Client: The target is the phosphate ABC transporter substrate-binding protein from Thalassotalea.

Target sequence: MRNVKGLLILVLWLFAPLSWGQEDMVVVMSKGTPIQTLSKSEVIDIFMGKYTAFPNGELAIAVELSGEPEIRQLFYKKLINRSLASVNAYWARLKFSGRKRSVVDQDSVGEVIAYLEKNPLAIGYIPISSLNDSLKVVYRLNE

Starting minibinder: ETAWLRLFQLSDSPEFTMEVAIELFKDFLKERPKASREEQIEFYEDLRSILKYNVANGLIPPFDEEEFDEEILKLIQ

Co-folded model of the target and the binder:
Amino acid sequence: MRNVKGLLILVLWLFAPLSWGQEDMVVVMSKGTPIQTLSKSEVIDIFMGKYTAFPNGELAIAVELSGEPEIRQLFYKKLINRSLASVNAYWARLKFSGRKRSVVDQDSVGEVIAYLEKNPLAIGYIPISSLNDSLKVVYRLNE
Amino acid sequence: ETAWLRLFQLSDSPEFTMEVAIELFKDFLKERPKASREEQIEFYEDLRSILKYNVANGLIPPFDEEEFDEEILKLIQ
Repeated sequence: MRNVKGLLILVLWLFAPLSWGQEDMVVVMSKGTPIQTLSKSEVIDIFMGKYTAFPNGELAIAVELSGEPEIRQLFYKKLINRSLASVNAYWARLKFSGRKRSVVDQDSVGEVIAYLEKNPLAIGYIPISSLNDSLKVVYRLNE
Repeated sequence: ETAWLRLFQLSDSPEFTMEVAIELFKDFLKERPKASREEQIEFYEDLRSILKYNVANGLIPPFDEEEFDEEILKLIQ
């Protein structure tokens, strides 16, 4: 009977919500960019299109996080509610007729950040925990 | 929803006919009135590529490609 109080405290600790690690994703550019914010539809057009301009008329350079498939999968799930496999199949259909995807591939979050810092019209996606002072958030996916 | 997202959603559907593709191009122009000629051509080429892929794979019957091209070219600004 005296262990009931200890059990309740232990049970409360065990019922603490598990952090599933589903971190907010952000769409980012260099702070040197003339772009302030983008709508969801503008982000979709940039990442699903080939020659998509920003609202200011300058051509966007989409950066794909090719080396981080879990982050990439989360991005497309949040952005368009589709699996990474379906996104890849879509681009494979376009490739059949010789249409190439016009993106810059990067292997890591660190490489995406480095590329964005050097290219003010480049746009990429990262976990919010990877944000630093050189970057500007132009769209937040979890909102 | 954007026309790009709708193309993505329709890209593996037998409902994505030539007529639907033309309507989607009209929707693109309405949604993106400042789209450059290059952006318009890229969307048209993507529509065409998906239609041809789906014909080649038996998902939809062959369509009149000249009629498709003529209808789209009337719309390009």

Consultant: All structures and binding effects here are computed predictions, with no experimental measurements behind them.

Client: What does Leu7→Phe do in the binder's first helix?

Consultant: It scores far below the starting design, which remains the running best. Leu7 only grazes the target's Tyr90, and with Phe the complex cannot be modelled confidently. The ring may be too bulky here.

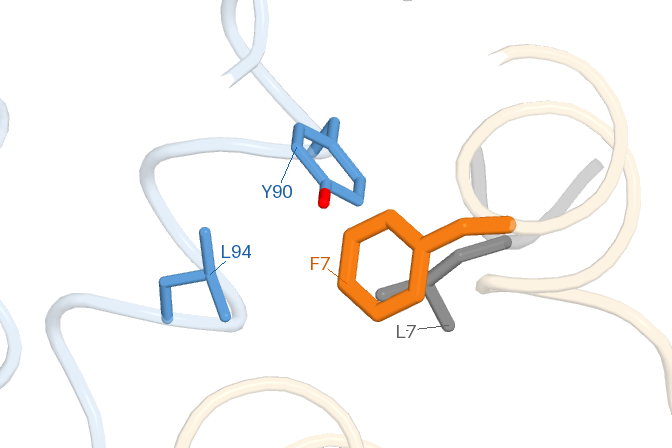
Leu7→Phe, laid onto the earlier pose near Tyr90 and Leu94, with the old side chain gray, the new one orange and target residues blue. Throughout, dashed lines are the polar contacts of just the one model drawn; the description keeps to bonds found in a majority of the models.

Client: And Glu45→Trp, in the third helix?

Consultant: Predicted affinity decreases. Glu45 lies against the target's Arg99, whereas Trp touches Ser97 and hydrogen-bonds to its backbone. That apparently fails to make up for losing an acid beside the arginine.

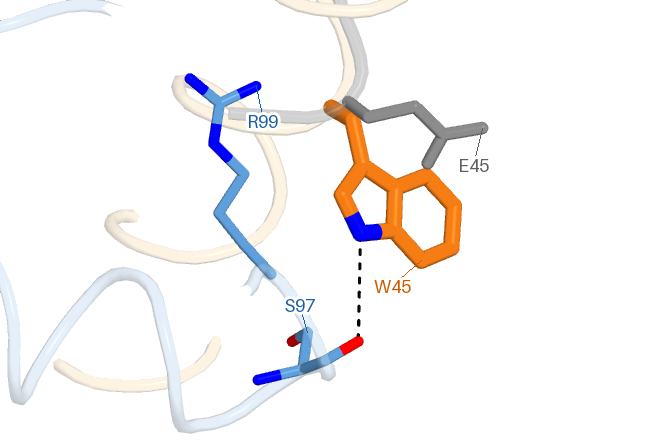
Glu45→Trp with the target's Ser97 and Arg99.

Client: What about Phe8→Gln in the first helix?

Consultant: It scores below the running best. Phe8 nestles among the target's Met48, Ile80, Arg82, Ser86, Val87 and Tyr90, while Gln leaves the binding pose uncertain. A polar amide probably fills this largely hydrophobic patch poorly.

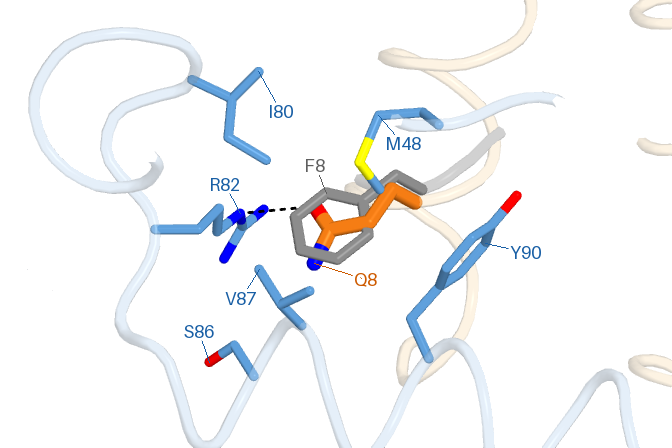
Phe8→Gln with the target's Met48, Ile80, Arg82, Ser86, Val87 and Tyr90.

Client: How does its neighbour fare with Gln9→Asp?

Consultant: The predicted effect is positive, making this the running best. Gln9 hardly reaches the target's Arg82, but Asp forms a salt bridge with it. The binder's Asp12 also pairs with the target's Arg93, so complementary charge is the likely benefit.

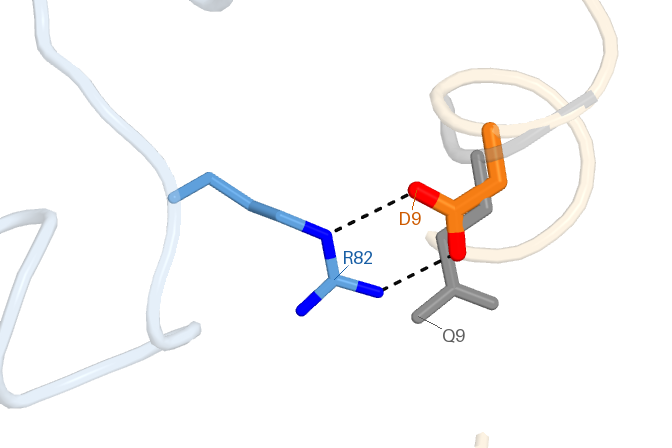
Gln9→Asp with the target's Arg82.

Client: What happens with Leu7→Ile?

Consultant: Predicted affinity decreases sharply. Ile sits more fully against the target's Tyr90, but the binder's Ser11 leaves that ring and Thr2 lets go of the target's Asp45. New hydrogen bonds appear elsewhere, so the contacts hardly explain the drop. With Phe also faring badly, leucine's particular shape may matter.

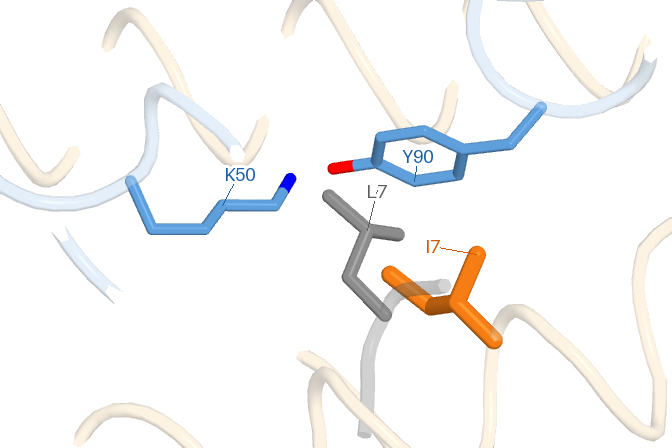
Leu7→Ile with the target's Lys50 and Tyr90.

Client: And Trp4→Arg, on the same helix?

Consultant: It is predicted to boost binding greatly and joins Asp9 in the running best. Like Trp, Arg rests on the target's Asp45, Met48 and Gly49, but it adds a hydrogen bond to the Met48 backbone. Its long stem and positive tip plausibly suit a hydrophobic surface edged by an acid.

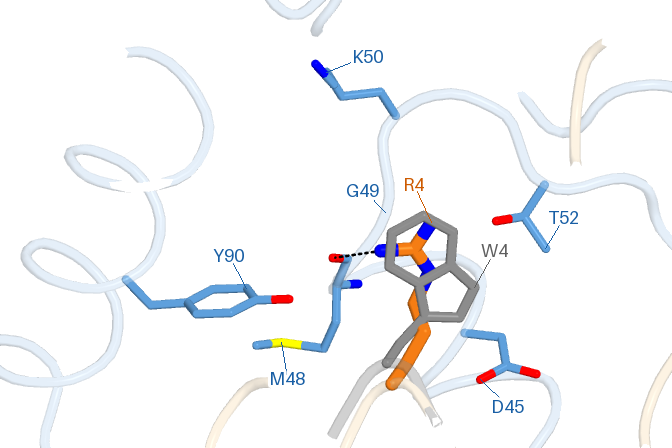
Trp4→Arg with the target's Asp45, Met48, Gly49, Lys50, Thr52 and Tyr90.

Client: Next door, what does Leu5→Met do?

Consultant: It scores about level with the running best, so Leu stays. Both touch the target's Ile80, with Met trading Ile44 for Arg82. Either hydrophobic chain seems adequate.

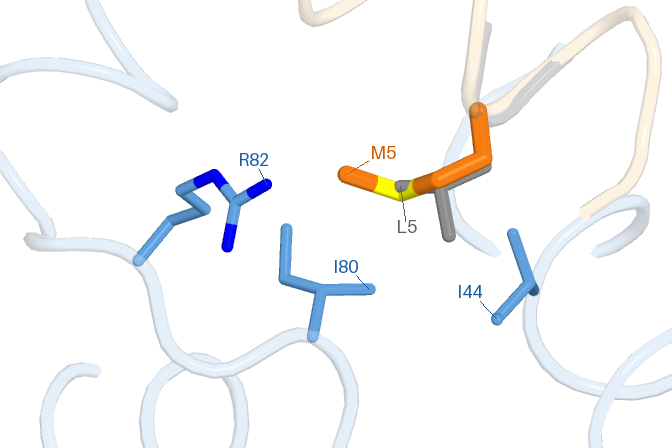
Leu5→Met with the target's Ile44, Ile80 and Arg82.

Client: What about Tyr44→Lys + Glu45→Leu + Ile50→Asn in the third helix?

Consultant: The predicted effect is strongly negative. Leu45 still touches the target's Arg99 but cannot keep Glu's salt bridge. Ile50 lies against the target's Tyr90, Arg93 and Leu94, whereas Asn only brushes Tyr90 and Leu94. Binder position 44 makes no lasting target contact either way. Lost charge pairing and looser packing could both contribute, but this step cannot separate the mutations.

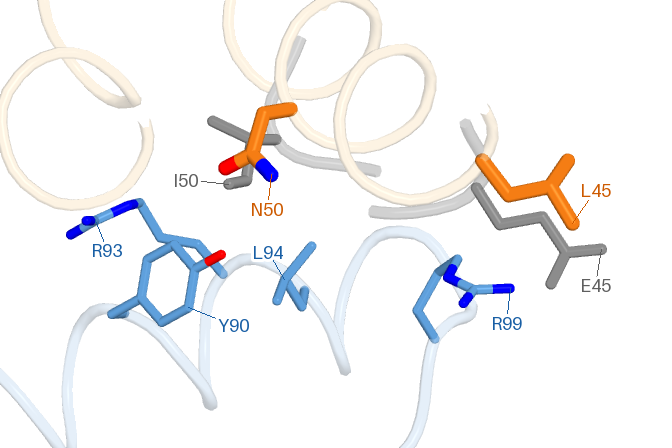
Ile50→Asn + Glu45→Leu with the target's Tyr90, Arg93, Leu94 and Arg99.

Client: How does a charge reversal, Glu42→Arg, fare?

Consultant: Predicted affinity is essentially unchanged, and Glu stays. Arg keeps contact with the target's Tyr51, but gives up salt bridges to Lys50 and Arg99 and brings positive charge near Arg99. The contacts don't explain why this costs so little.

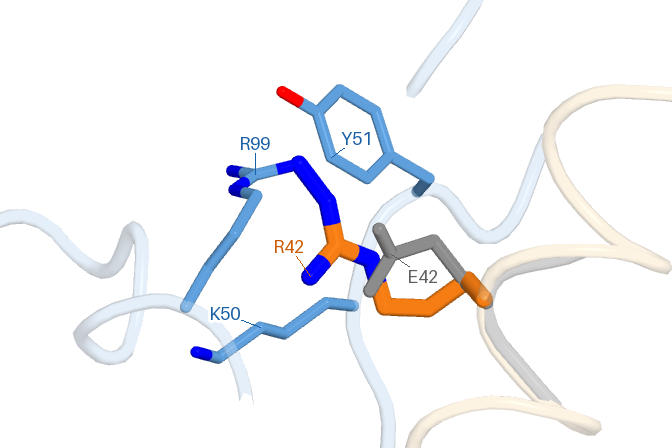
Glu42→Arg with the target's Lys50, Tyr51 and Arg99.

Client: Further along that helix, what about Tyr53→Arg?

Consultant: It is predicted to diminish binding. Both side chains lie against the target's Arg93 and Phe96. A flat ring probably fits them better than a flexible chain carrying the same charge as Arg93.

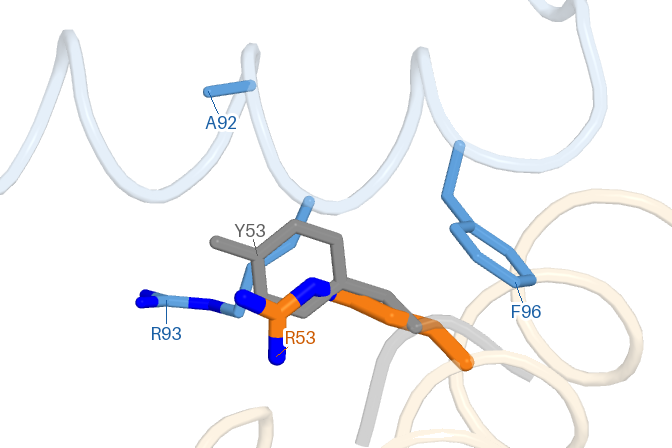
Tyr53→Arg with the target's Ala92, Arg93 and Phe96.

Client: And Glu39→Tyr?

Consultant: This step scores below the running best. Glu39, in the third helix, sits along the target's Tyr51, Thr52 and Ala53, hydrogen-bonding to the Ala53 backbone. Tyr bonds to the target's Asp45 instead, which seems a poor exchange for that hold on the loop.

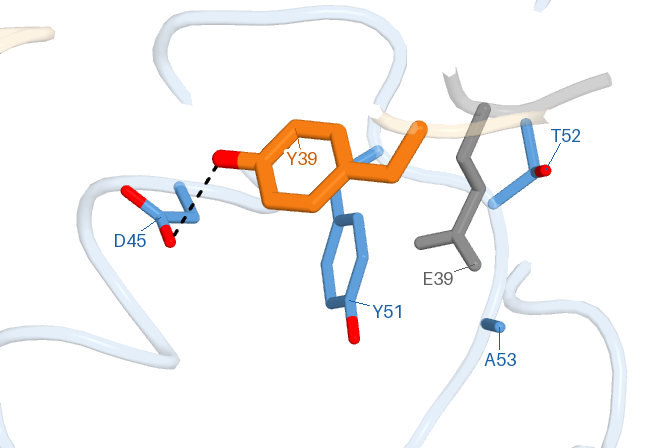
Glu39→Tyr with the target's Asp45, Tyr51, Thr52 and Ala53.

Client: What comes of Ser49→Lys + Asn54→Gln + Ala56→Arg?

Consultant: Predicted affinity decreases. The binder's small Ser49 hydrogen-bonds to the target backbone at Arg93, Leu94, Phe96 and Ser97, while Lys loses those bonds and approaches the like-charged Lys50. Gln54 drops Asn's hydrogen bond to the target's Arg93, and Arg56 loses Ala's contact with Phe96. Any of these losses could be responsible.

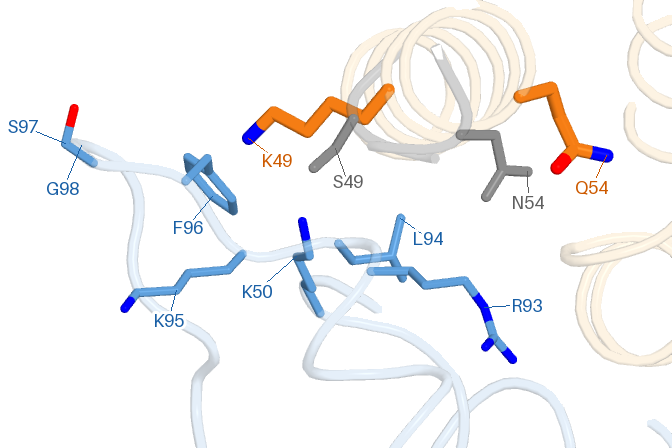
Ser49→Lys + Asn54→Gln with the target's Lys50 and the stretch from Arg93 to Gly98.

Client: What about Ala3→Phe + Leu5→Met + Ile60→Ala?

Consultant: Together they are predicted to boost binding, and all enter the running best. Phe3 reaches the target's Asp45, which Ala did not, and Met5 adds the target's Arg82 to Ile44 and Ile80. Position 60, in a binder loop, stays off the interface. The binder's Arg4 also swaps its backbone hydrogen bond for a salt bridge with Asp45. No one mutation can be credited.

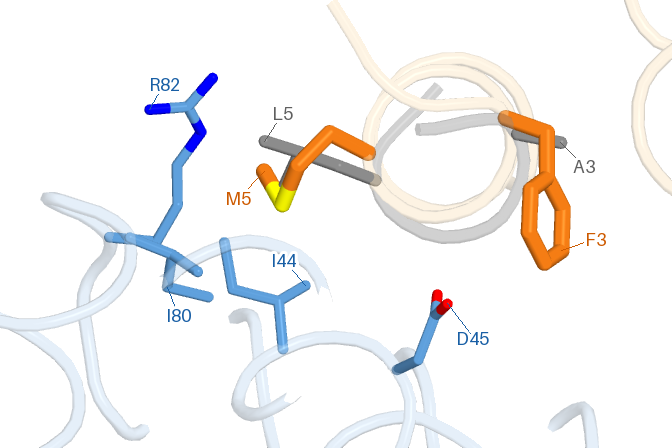
Leu5→Met + Ala3→Phe with the target's Ile44, Asp45, Ile80 and Arg82.

Client: In that setting, what does Arg4→Trp do?

Consultant: The predicted effect is negative. Trp spreads over the target's Asp45, Met48, Gly49 and Lys50, but the salt bridge disappears, and the binder's Phe3 loses Asp45 too. Arg is thus favored in both settings, probably because it combines packing with a polar bond.

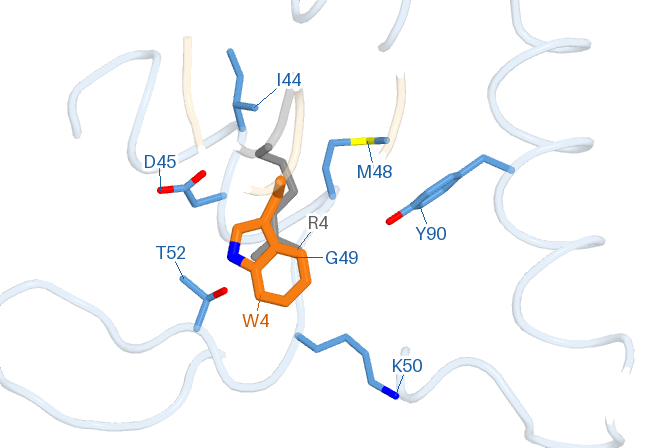
Arg4→Trp with the target's Ile44, Asp45, Met48, Gly49, Lys50, Thr52 and Tyr90.

Client: And Met5→Leu?

Consultant: Predicted affinity holds steady, and Met stays. Leu keeps the target's Ile44 and Ile80 and loses only Arg82. The earlier combined gain therefore probably comes from Phe3, Ala60 or both.

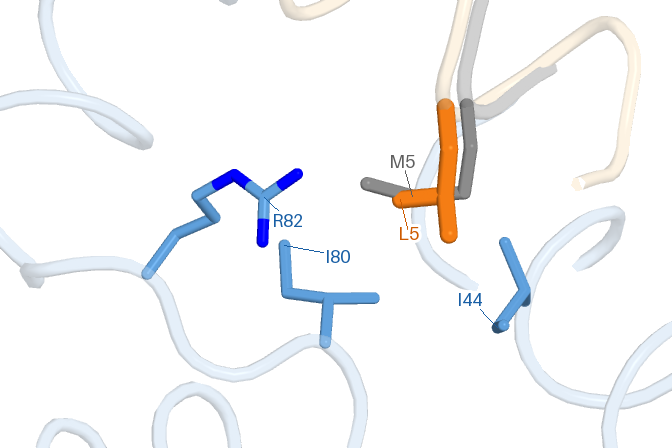
Met5→Leu with the target's Ile44, Ile80 and Arg82.

Client: How does Phe8→Thr + Ile50→Asp + Tyr53→Arg fare?

Consultant: It scores far below the running best, and no reliable pose emerges. The binder gives up Phe8 in the patch around the target's Met48 and Val87, Ile50 against Leu94, and Tyr53 against Phe96. Making all of these polar or charged likely strips away too much packing, though their shares are unknown.

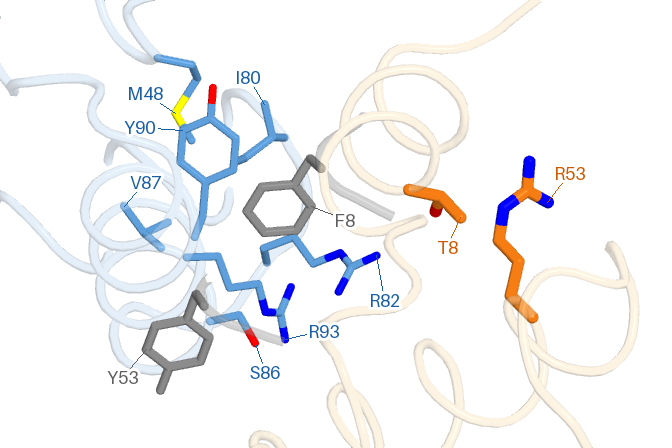
Phe8→Thr + Tyr53→Arg with the target's Met48, Ile80, Arg82, Ser86, Val87, Tyr90 and Arg93.

Client: What does Tyr53→Arg do alone in this design?

Consultant: It is predicted to diminish binding severely. Tyr covers the target's Ala92, Arg93 and Phe96, but Arg finds no stable contact. The pose shifts, and the binder's Ser11 and Ser49 lose hydrogen bonds around the target's Arg93. The ring seems to help seat this end of the binder.

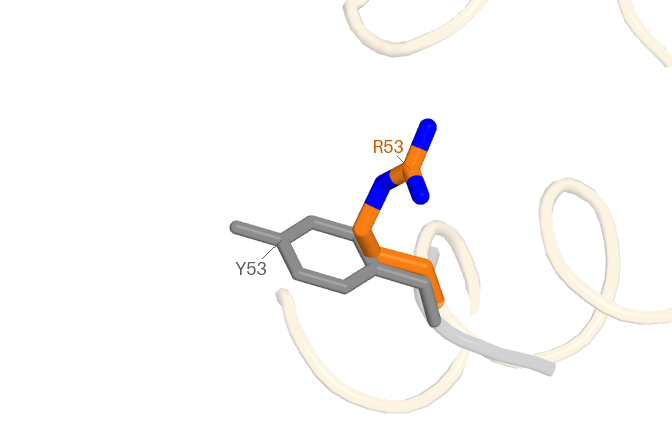
Tyr53→Arg, with the old binder laid onto the new pose and no target residue close enough to draw.

Client: What about Arg32→Tyr, in a binder loop?

Consultant: Predicted affinity decreases. Arg only skims the target's Asp45, Thr52 and Ala53, and Tyr just Asp45. The binder's Phe3 and Arg4 also lose packing, so the cause may be indirect, or it may be the removal of positive charge near Asp45.

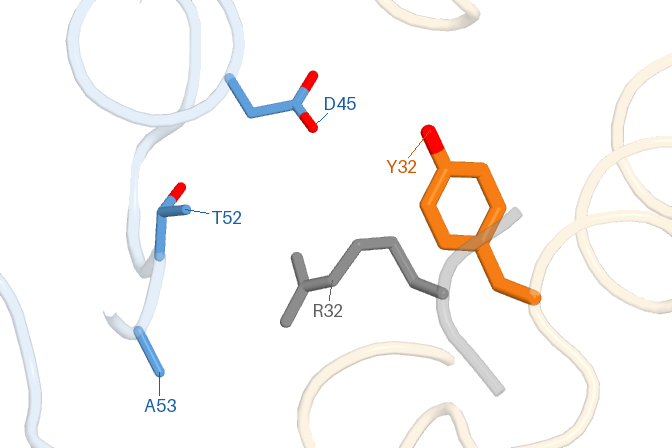
Arg32→Tyr with the target's Asp45, Thr52 and Ala53.

Client: And Ile50→Phe?

Consultant: The predicted effect is negative. Phe adds the target's Tyr90 to Ile's contacts with Arg93 and Leu94. However, the binder's Leu7 leaves Tyr90, and Ser11 and Ser49 lose hydrogen bonds, suggesting that the larger ring crowds its neighbours.

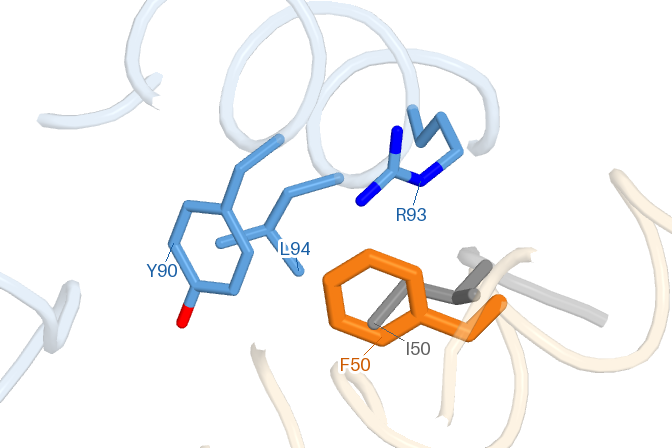
Ile50→Phe with the target's Tyr90, Arg93 and Leu94.

Client: Which design is best overall?

Consultant: The one carrying Ala3→Phe + Trp4→Arg + Leu5→Met + Gln9→Asp + Ile60→Ala. It scores far above the start, with a confidently modelled interface.

Its sequence is: ETFRMRLFDLSDSPEFTMEVAIELFKDFLKERPKASREEQIEFYEDLRSILKYNVANGLAPPFDEEEFDEEILKLIQ

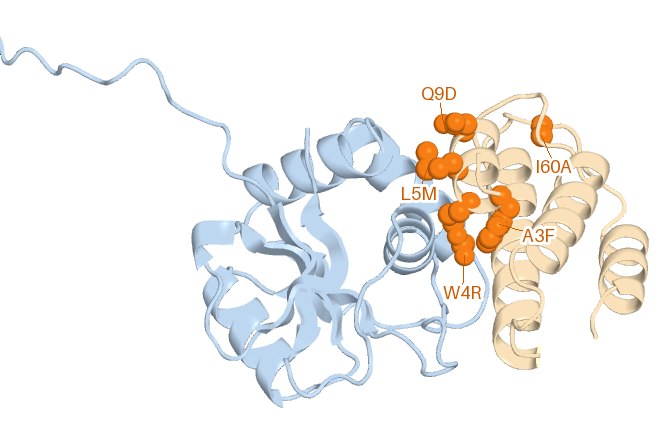
The whole final complex, with the target pale blue, the binder pale orange and side chains that differ from the start as orange spheres.

Client: So what does this target want from a binder?

Consultant: The predictions favor a closely fitted hydrophobic centre with matching charges around it. On the first helix, that means Phe8 in the target's Met48, Ile80, Val87 and Tyr90 patch, Leu7 beside Tyr90, and Leu or Met at position 5. The binder's Arg4 pairs with the target's Asp45, and Asp9 with Arg82. Phe3 may help, though it is never tested alone.

On the third helix, they favor Ile50 against the target's Leu94, aromatic Tyr53 against Arg93 and Phe96, Glu39 on the loop around Ala53, and Glu45 near Arg99. Small, polar Ser49 also looks useful for bonding to the target backbone, although it changes only alongside other mutations. Binder position 42 tolerates either charge.

The predictions argue against polar replacements for Phe8, Phe or Ile at position 7, Arg at 53, and aromatic rings at 4, 32, 39, 45 or 50. Touching more of the target does not by itself raise predicted affinity, so each side chain should match its site in shape and charge.